The target was a glutathione S-transferase from Actinomycetota, possibly a single domain of the full protein, and the binder was a nanobody (VHH).

Target sequence: MMQPIFHIATVADWEAAQRSGAYTTSTRGRTLAEEGFIHASRTEQVAPVFERYYRDAGEPLVLLVVDPDRLSAEVRVEPVGADTYPHVYGPIDPAAVVEVHPLDADGRWGQSRDQR

The site spanned helices, strands and loops, and mixed aromatic side chains with charged ones.

Starting nanobody sequence: QVQLQESGGGLVQAGGSLRLSCAASGSKRSFFLMGWYRQAPGKQREFVAISIGGSTNYAGSVKGRFTISRDNAKNTVYLQMNSLEPEDTAVYYCNVDRWFDEYWGQGTQVTVSA

Modelled complex:
């Protein structure tokens, strides 16, 4: 059983995906088709991803907690620099998203104080 | 392998203009983040401008005078520098990344004389 993976999404994109049945945004400003996969993260990678790519997005954000065992798309854990990141090679089915957390202006959600 | 080729630096009189270019080769996909930093002698490297996701941000000292732009088809980022002042004298560095896979150019010298 694979660990959950995490994806930062705009509220607008997440709501659109719930209506369409497929989430297809890879990262800020880039589609699945353009990138070839959807960028995702381990829980400890969420904060630096928010800081580097989303802090200045200027619109409401949510953290999607994805169960990779529910995805139809292949998940590959691939090297990027000195680290690895999960990449989702296809759309994220909304049914694979098991939790949705609003992010505040500093990129925090409701579990930060007890994370260990 | 990703290689960065910076160009466009040089000597210019105060009030003049320069356009810096940084072409990235060795990658089939465009970068998310493309930007410029600078370092004057005896000072720390400082942020100048960044382009990400269709948005741009500038350091306060250059806002209104410098314009960042990019051509994703050529994997090239530009910095148009207008109304140059002597305090803009520095080595200018190109910085690009694709999801924490970060690259820096070797820098190009910009010298602004009174």
């Amino acid at each position: 059983m694979m660990q959950p993976i995490f994806h930062i999404a705009t509220v607008a994109d997440w709501e659109a995906a719930q209506r369409s049945g497929a989430y297809t945004t890879s990262t800020r400003g880039r589609t699945l088709a353009e990138e070839g996969f959807i960028h995702a993260s381990r829980t400890e990678q969420v904060a630096p991803v928010f800081e580097r790519y989303y802090r200045d997005a200027g619109e409401p954000l949510v953290l999607l907690v994805v169960d990779p065992d529910r995805l139809s798309a292949e998940v590959r854990v691939e090297p990027v620099g000195a680290d690895t990141y999960p990449h989702v090679y296809g759309p994220i089915d909304p049914a694979a998203v098991v939790e949705v957390h609003p992010l505040d202006a500093d990129g925090r959600w409701g579990q930060s104080r007890d994370q260990r | 392998q990703v290689q960065l080729q910076e160009s466009g630096g040089g000597l210019v009189q105060a009030g003049g203009s320069l356009r810096l270019s940084c072409a990235a080769s060795g990658s089939k996909r465009s970068f998310f983040l493309m930007g410029w930093y600078r370092q004057a002698p005896g000072k720390q490297r400082e942020f100048v401008a960044i382009s990400i996701g269709g948005s741009t941000n500038y350091a306060g000292s250059v806002k209104g005078r410098f314009t960042i732009s990019r051509d994703n088809a050529k994997n090239t980022v530009y910095l148009q520098m207008n109304s140059l002042e002597p305090e803009d004298t520095a080595v200018y560095y190109c910085n690009v990344d694709r999801w924490f896979d970060e690259y820096w150019g070797q820098g190009t010298q910009v010298t602004v004389s009174a």

Residues were numbered sequentially along each chain, without an antibody numbering scheme. All structures and effects on binding were computed, and none was measured.

On the target, the site comprised helical Glu35, Pro48, Val49, Arg52 and Tyr53, strand residues Val80 and Tyr85, and loop residues Thr27, Arg28, Gly29, Arg30, Phe37, His39 and Asp56. The nanobody contacted it through CDR1 (Arg29, Ser30, Phe32, Leu33), CDR2 (Ile52, Ser55, Asn57) and CDR3 (Asp97, Trp99, Phe100, Glu102). Each design was built on and compared with the baseline, meaning the best design so far, initially the starting nanobody.

With glutamate in place of Ile52 and isoleucine in place of Trp99, predicted binding strength shrank sharply. The nanobody's Ile52 had rested on target Tyr53, while Trp99 had lain against target Thr27, His39, Val49, Tyr53 and Tyr85 and hydrogen-bonded to Tyr53 through its backbone. The variant could not be placed reliably, and neither change could be blamed alone.

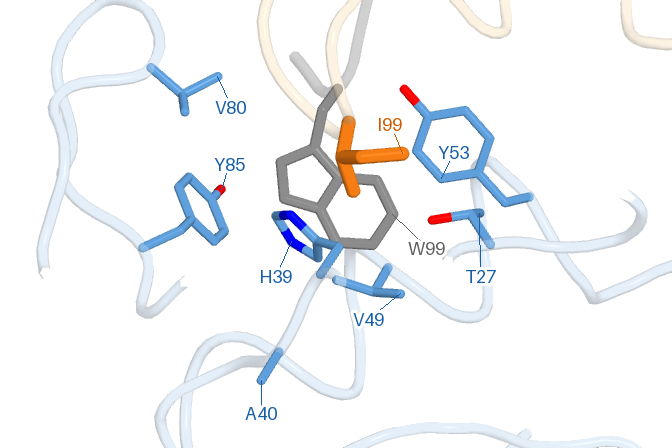
Isoleucine in place of Trp99 near target His39, Tyr53 and Tyr85, with the old side chain gray, the new one orange and target residues blue. Here and below, any dashes link polar atoms that lie close in one sampled model; only those that persist from model to model count as bonds in the text.

Glycine in place of Trp99 was predicted to destabilize the complex severely. No dependable binding mode emerged. Glycine removed the whole indole ring and added backbone flexibility, so it probably left the largely aromatic pocket unfilled.

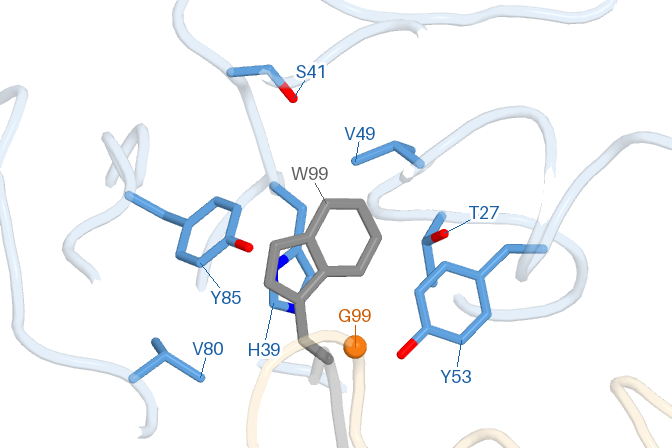
Glycine in place of Trp99, overlaid on the earlier pose, with target His39, Tyr53 and Tyr85.

The predicted effect of leucine in place of Arg29 was an improvement in binding, and this design became the baseline. The arginine had formed a salt bridge with target Glu35 and a hydrogen bond to its backbone, whereas leucine made no lasting contact. The contacts did not explain the gain.

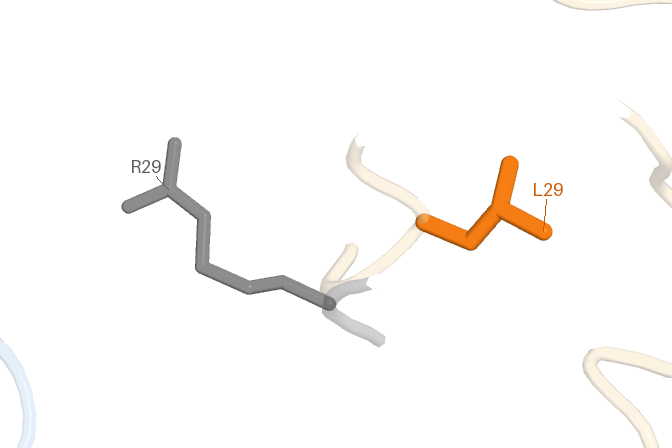
Leucine in place of Arg29, with the old binder overlaid on the new pose and no target residue near enough to be drawn.

For the design with leucine in place of Phe32 and glutamine in place of Ile52, predicted binding strength grew, and both changes were carried forward. In the baseline, Phe32 had touched target Thr27, Arg30, Glu35 and His39; the smaller leucine settled against Thr27 and Tyr53. Glutamine kept isoleucine's contact with target Tyr53, reached target Arg28 and hydrogen-bonded to the backbone of both. These bonds may have helped, although neither change was tested alone. The gain came despite the nanobody's Arg70 nearing the like charge of target Arg30.

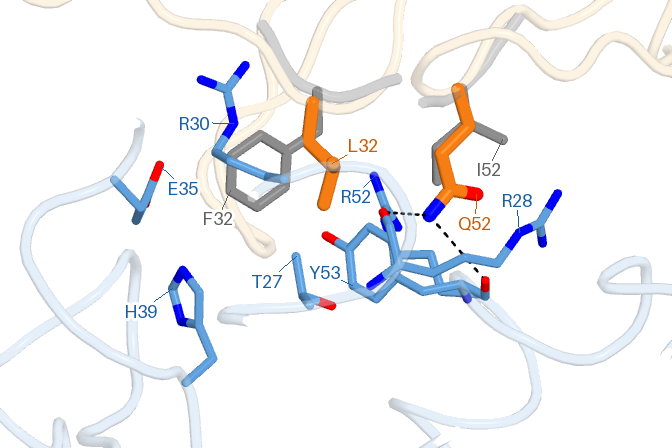
Leucine in place of Phe32 and glutamine in place of Ile52, with target Thr27, Arg28 and Tyr53.

Histidine in place of Phe100 destabilized the modelled complex. Phenylalanine had nestled among target Pro48, Val49, Arg52, Tyr53 and Tyr85, with a backbone hydrogen bond to Tyr53. Histidine retained most of this but lost Pro48 and Val49, suggesting that a smaller, more polar ring suited this nonpolar patch less well.

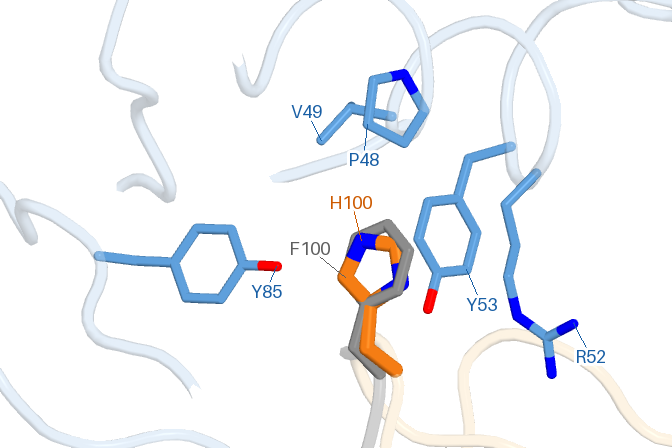
Histidine in place of Phe100, with target Pro48, Val49, Arg52, Tyr53 and Tyr85.

The effect of leucine in place of Asp97 was a large reduction in predicted binding. The aspartate had formed a salt bridge with target Arg52 and a hydrogen bond with Tyr53. Leucine could supply neither, which probably explained why the variant found no reliable position.

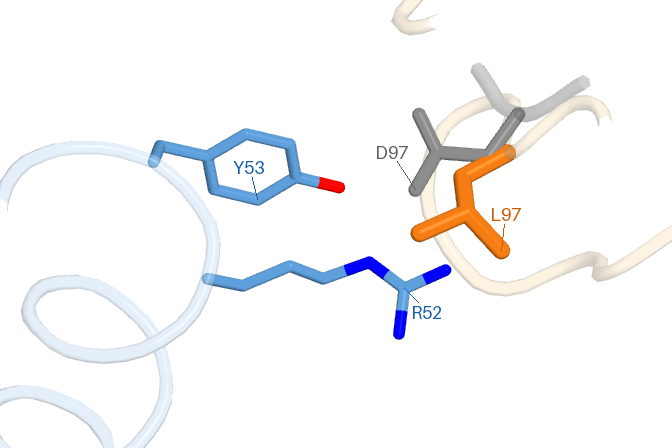
Leucine in place of Asp97, overlaid on the earlier pose, with target Arg52 and Tyr53.

With glutamate in place of Ser30 and tyrosine in place of Phe100, computed binding strength fell steeply. The serine had hydrogen-bonded to target Arg30, and the variant's placement was too uncertain to give new contacts. The added hydroxyl may have crowded the phenylalanine's pocket, or the glutamate may have been repelled by target Glu35, but the two changes were not separated.

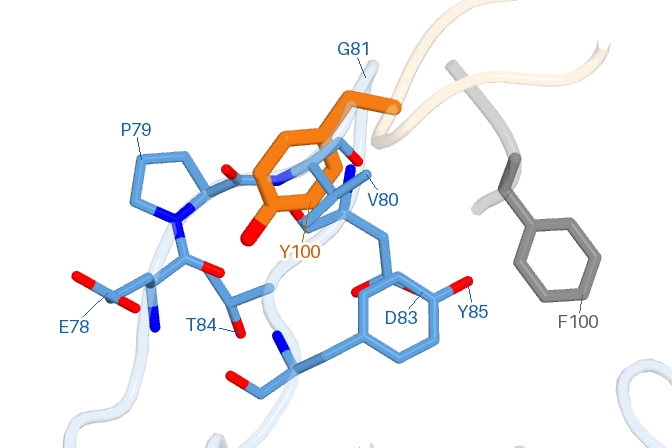
Tyrosine in place of Phe100, overlaid on the earlier pose, with target Val80, Asp83 and Tyr85.

Glycine in place of Ser30, together with isoleucine in place of Phe31, was predicted to destabilize the complex. Both original residues had hydrogen-bonded to target Arg30, Phe31 through its backbone, whereas their replacements only grazed it. A more flexible or reshaped CDR1 may have presented its backbone less well.

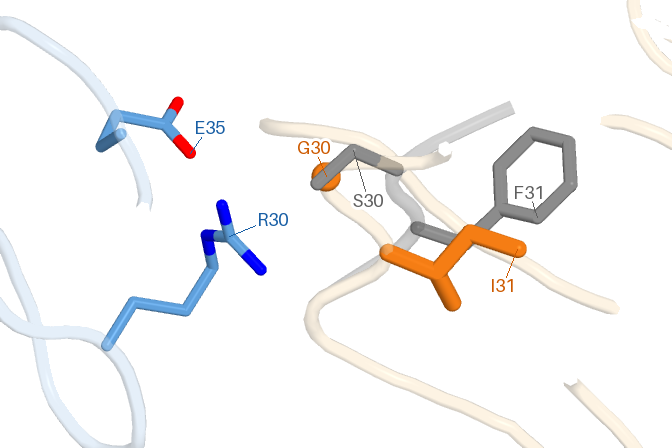
Glycine in place of Ser30 and isoleucine in place of Phe31, with target Arg30 and Glu35.

Arginine in place of Leu33 greatly reduced predicted binding. The leucine had leaned on target Tyr53, and no trustworthy arrangement was obtained without it. A long, positive side chain close to target Arg52 plausibly brought both crowding and repulsion.

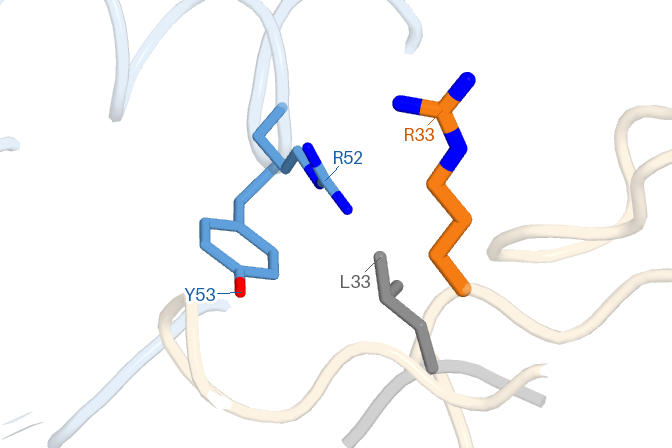
Arginine in place of Leu33, with target Arg52 and Tyr53.

For the design with serine in place of Asp97 and glutamate in place of Phe100, predicted binding strength dropped sharply. The complex could not be modelled with confidence. The pair removed the charge facing target Arg52 and put an acid where a ring had met Pro48 and Val49, and either might have sufficed.

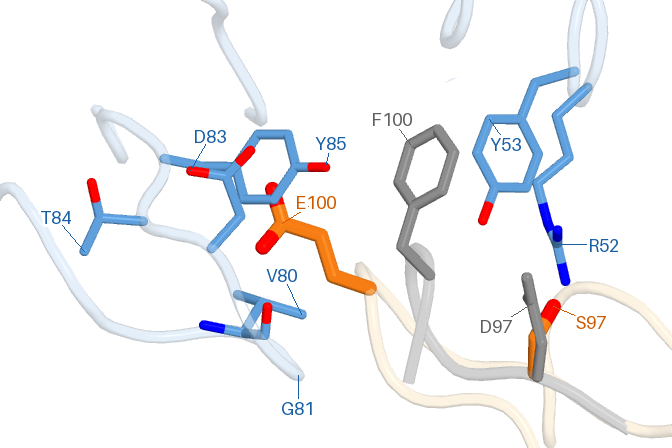
Serine in place of Asp97 and glutamate in place of Phe100, overlaid on the earlier pose, with target Arg52, Tyr53 and Tyr85.

Threonine in place of Trp99 strongly destabilized the predicted complex. In this baseline the tryptophan had also reached target Val80. As with glycine, no credible placement remained, consistent with a pocket that needed a broad ring.

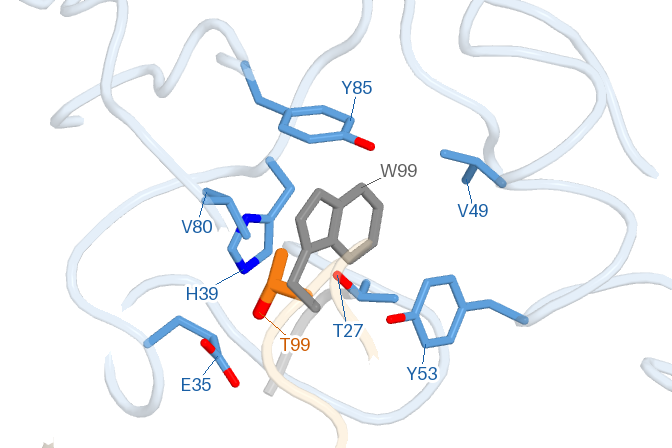
Threonine in place of Trp99, with target His39, Val49, Tyr53, Val80 and Tyr85.

The predicted effect of serine in place of Lys28 and isoleucine in place of Gln52 was a reduction in binding. Neither residue at nanobody position 28 had a persistent contact. Isoleucine still touched target Arg28 and Tyr53 but lacked glutamine's hydrogen bonds to their backbone, a likely cause, although an indirect contribution from the serine was not excluded.

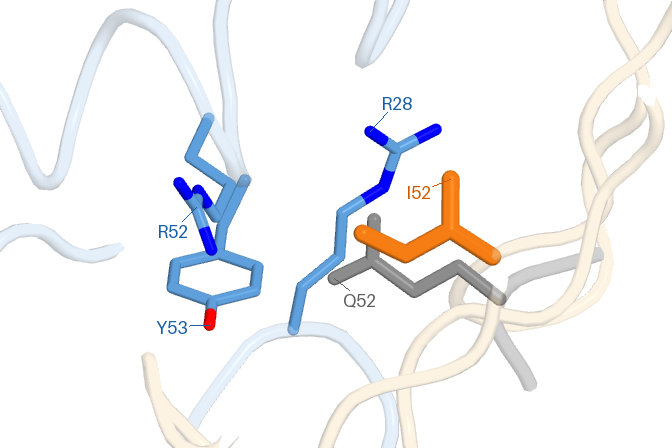
Isoleucine in place of Gln52, with target Arg28, Arg52 and Tyr53.

With threonine in place of Ser55, predicted binding strength persisted at about the same level, and the baseline was retained. The serine had only brushed target Arg28 in this baseline, while threonine hydrogen-bonded to it. The added bond brought no evident benefit, perhaps because it competed with water.

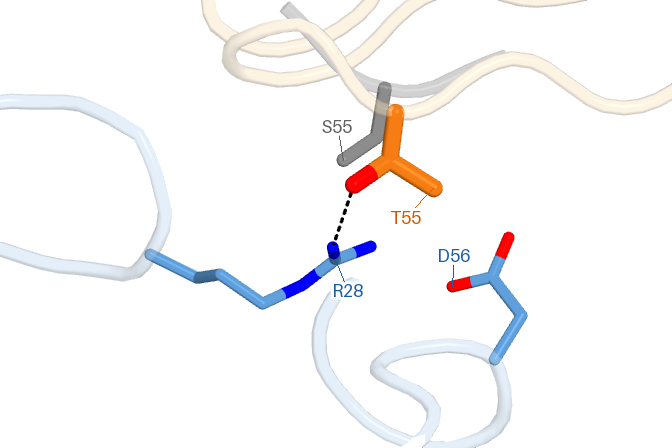
Threonine in place of Ser55, with target Arg28 and Asp56.

Methionine in place of Gln52, combined with tryptophan in place of Glu102, destabilized the computed complex. Methionine lay against target Arg28 and Tyr53 without glutamine's hydrogen bonds, and tryptophan exchanged a salt bridge with target Arg52 for simple packing. The nanobody's Trp99 also lost target Thr27, and its Phe31 lost the bond to target Arg30. Lost polar pairing was a plausible cause, but could not be assigned to one position.

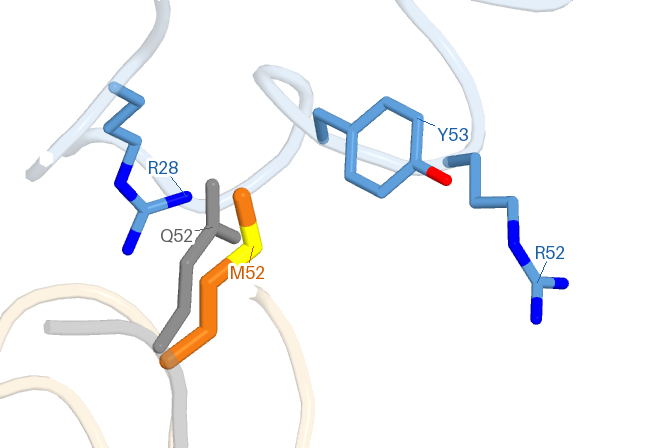
Methionine in place of Gln52, with target Arg28, Arg52 and Tyr53.

The effect of aspartate in place of Asn57 was a large reduction in predicted binding. The asparagine had hydrogen-bonded to target Asp56, and the variant had no well-defined placement. Although nearly identical in shape, aspartate replaced a hydrogen-bond donor with a negative charge that the target's acid probably repelled.

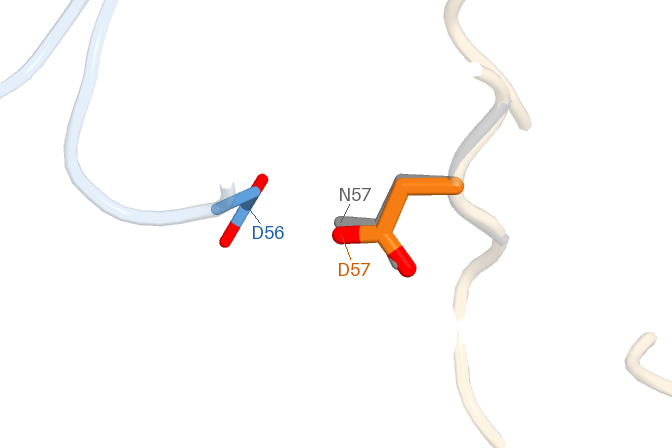
Aspartate in place of Asn57, overlaid on the earlier pose, with target Asp56.

For the design with histidine in place of Ser30, predicted binding strength stayed about the same, and the change was not kept. Histidine preserved the hydrogen bond to target Arg30 and packed against it, but the nanobody's Phe31 lost its backbone bond to that arginine. These shifts may have offset each other.

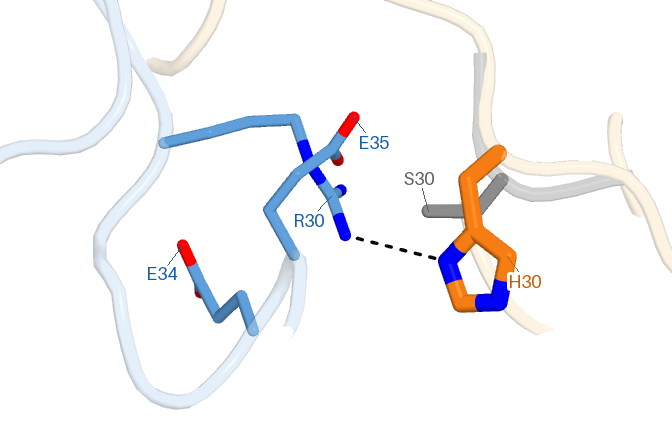
Histidine in place of Ser30, with target Arg30, Glu34 and Glu35.

Lysine in place of Leu29, together with alanine in place of Ser30, stabilized the modelled complex and gave a new baseline. Where leucine had made no lasting contact, lysine hydrogen-bonded to the backbone of target Glu35. Alanine bonded to target Arg30 through its own backbone, so serine's hydroxyl appeared dispensable. The credit could not be divided, and because the original arginine had also bonded to Glu35 yet fared worse than leucine, that contact alone was an insufficient explanation.

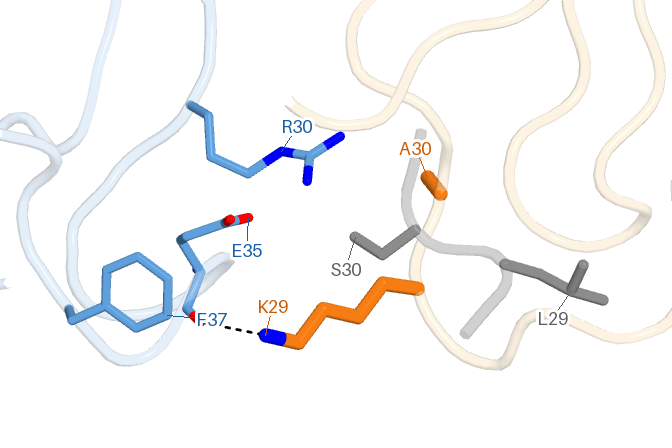
Lysine in place of Leu29 and alanine in place of Ser30, with target Arg30, Glu35 and Phe37.

This design was the best overall and was predicted to bind far better than the start, with moderate confidence in its interface. It carried lysine in place of Arg29, alanine in place of Ser30, leucine in place of Phe32 and glutamine in place of Ile52.

Final nanobody sequence: QVQLQESGGGLVQAGGSLRLSCAASGSKKAFLLMGWYRQAPGKQREFVAISQGGSTNYAGSVKGRFTISRDNAKNTVYLQMNSLEPEDTAVYYCNVDRWFDEYWGQGTQVTVSA

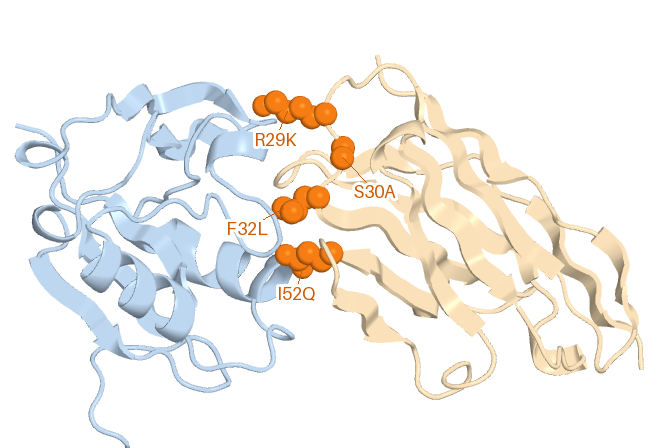
The final complex, with the target pale blue, the binder pale orange and side chains differing from the start as orange spheres.

The predictions favored an intact CDR3 core around target Tyr53: tryptophan at nanobody position 99 and phenylalanine at 100 for the surface that included Val49 and Tyr85, and aspartate at 97 to pair with target Arg52 and Tyr53. Around this core they favored leucine at nanobody position 33 and a neutral amide at 57, facing target Asp56. On evidence from paired changes, they also favored glutamine at 52 to bond with the target backbone, leucine at 32, and lysine and alanine at 29 and 30, with the CDR1 backbone engaging target Arg30. Serine and threonine served about equally at nanobody position 55. The predictions disfavored small residues at 99, more polar ones at 100, loss of the acid at 97, and like charges placed beside target Arg52 or Asp56.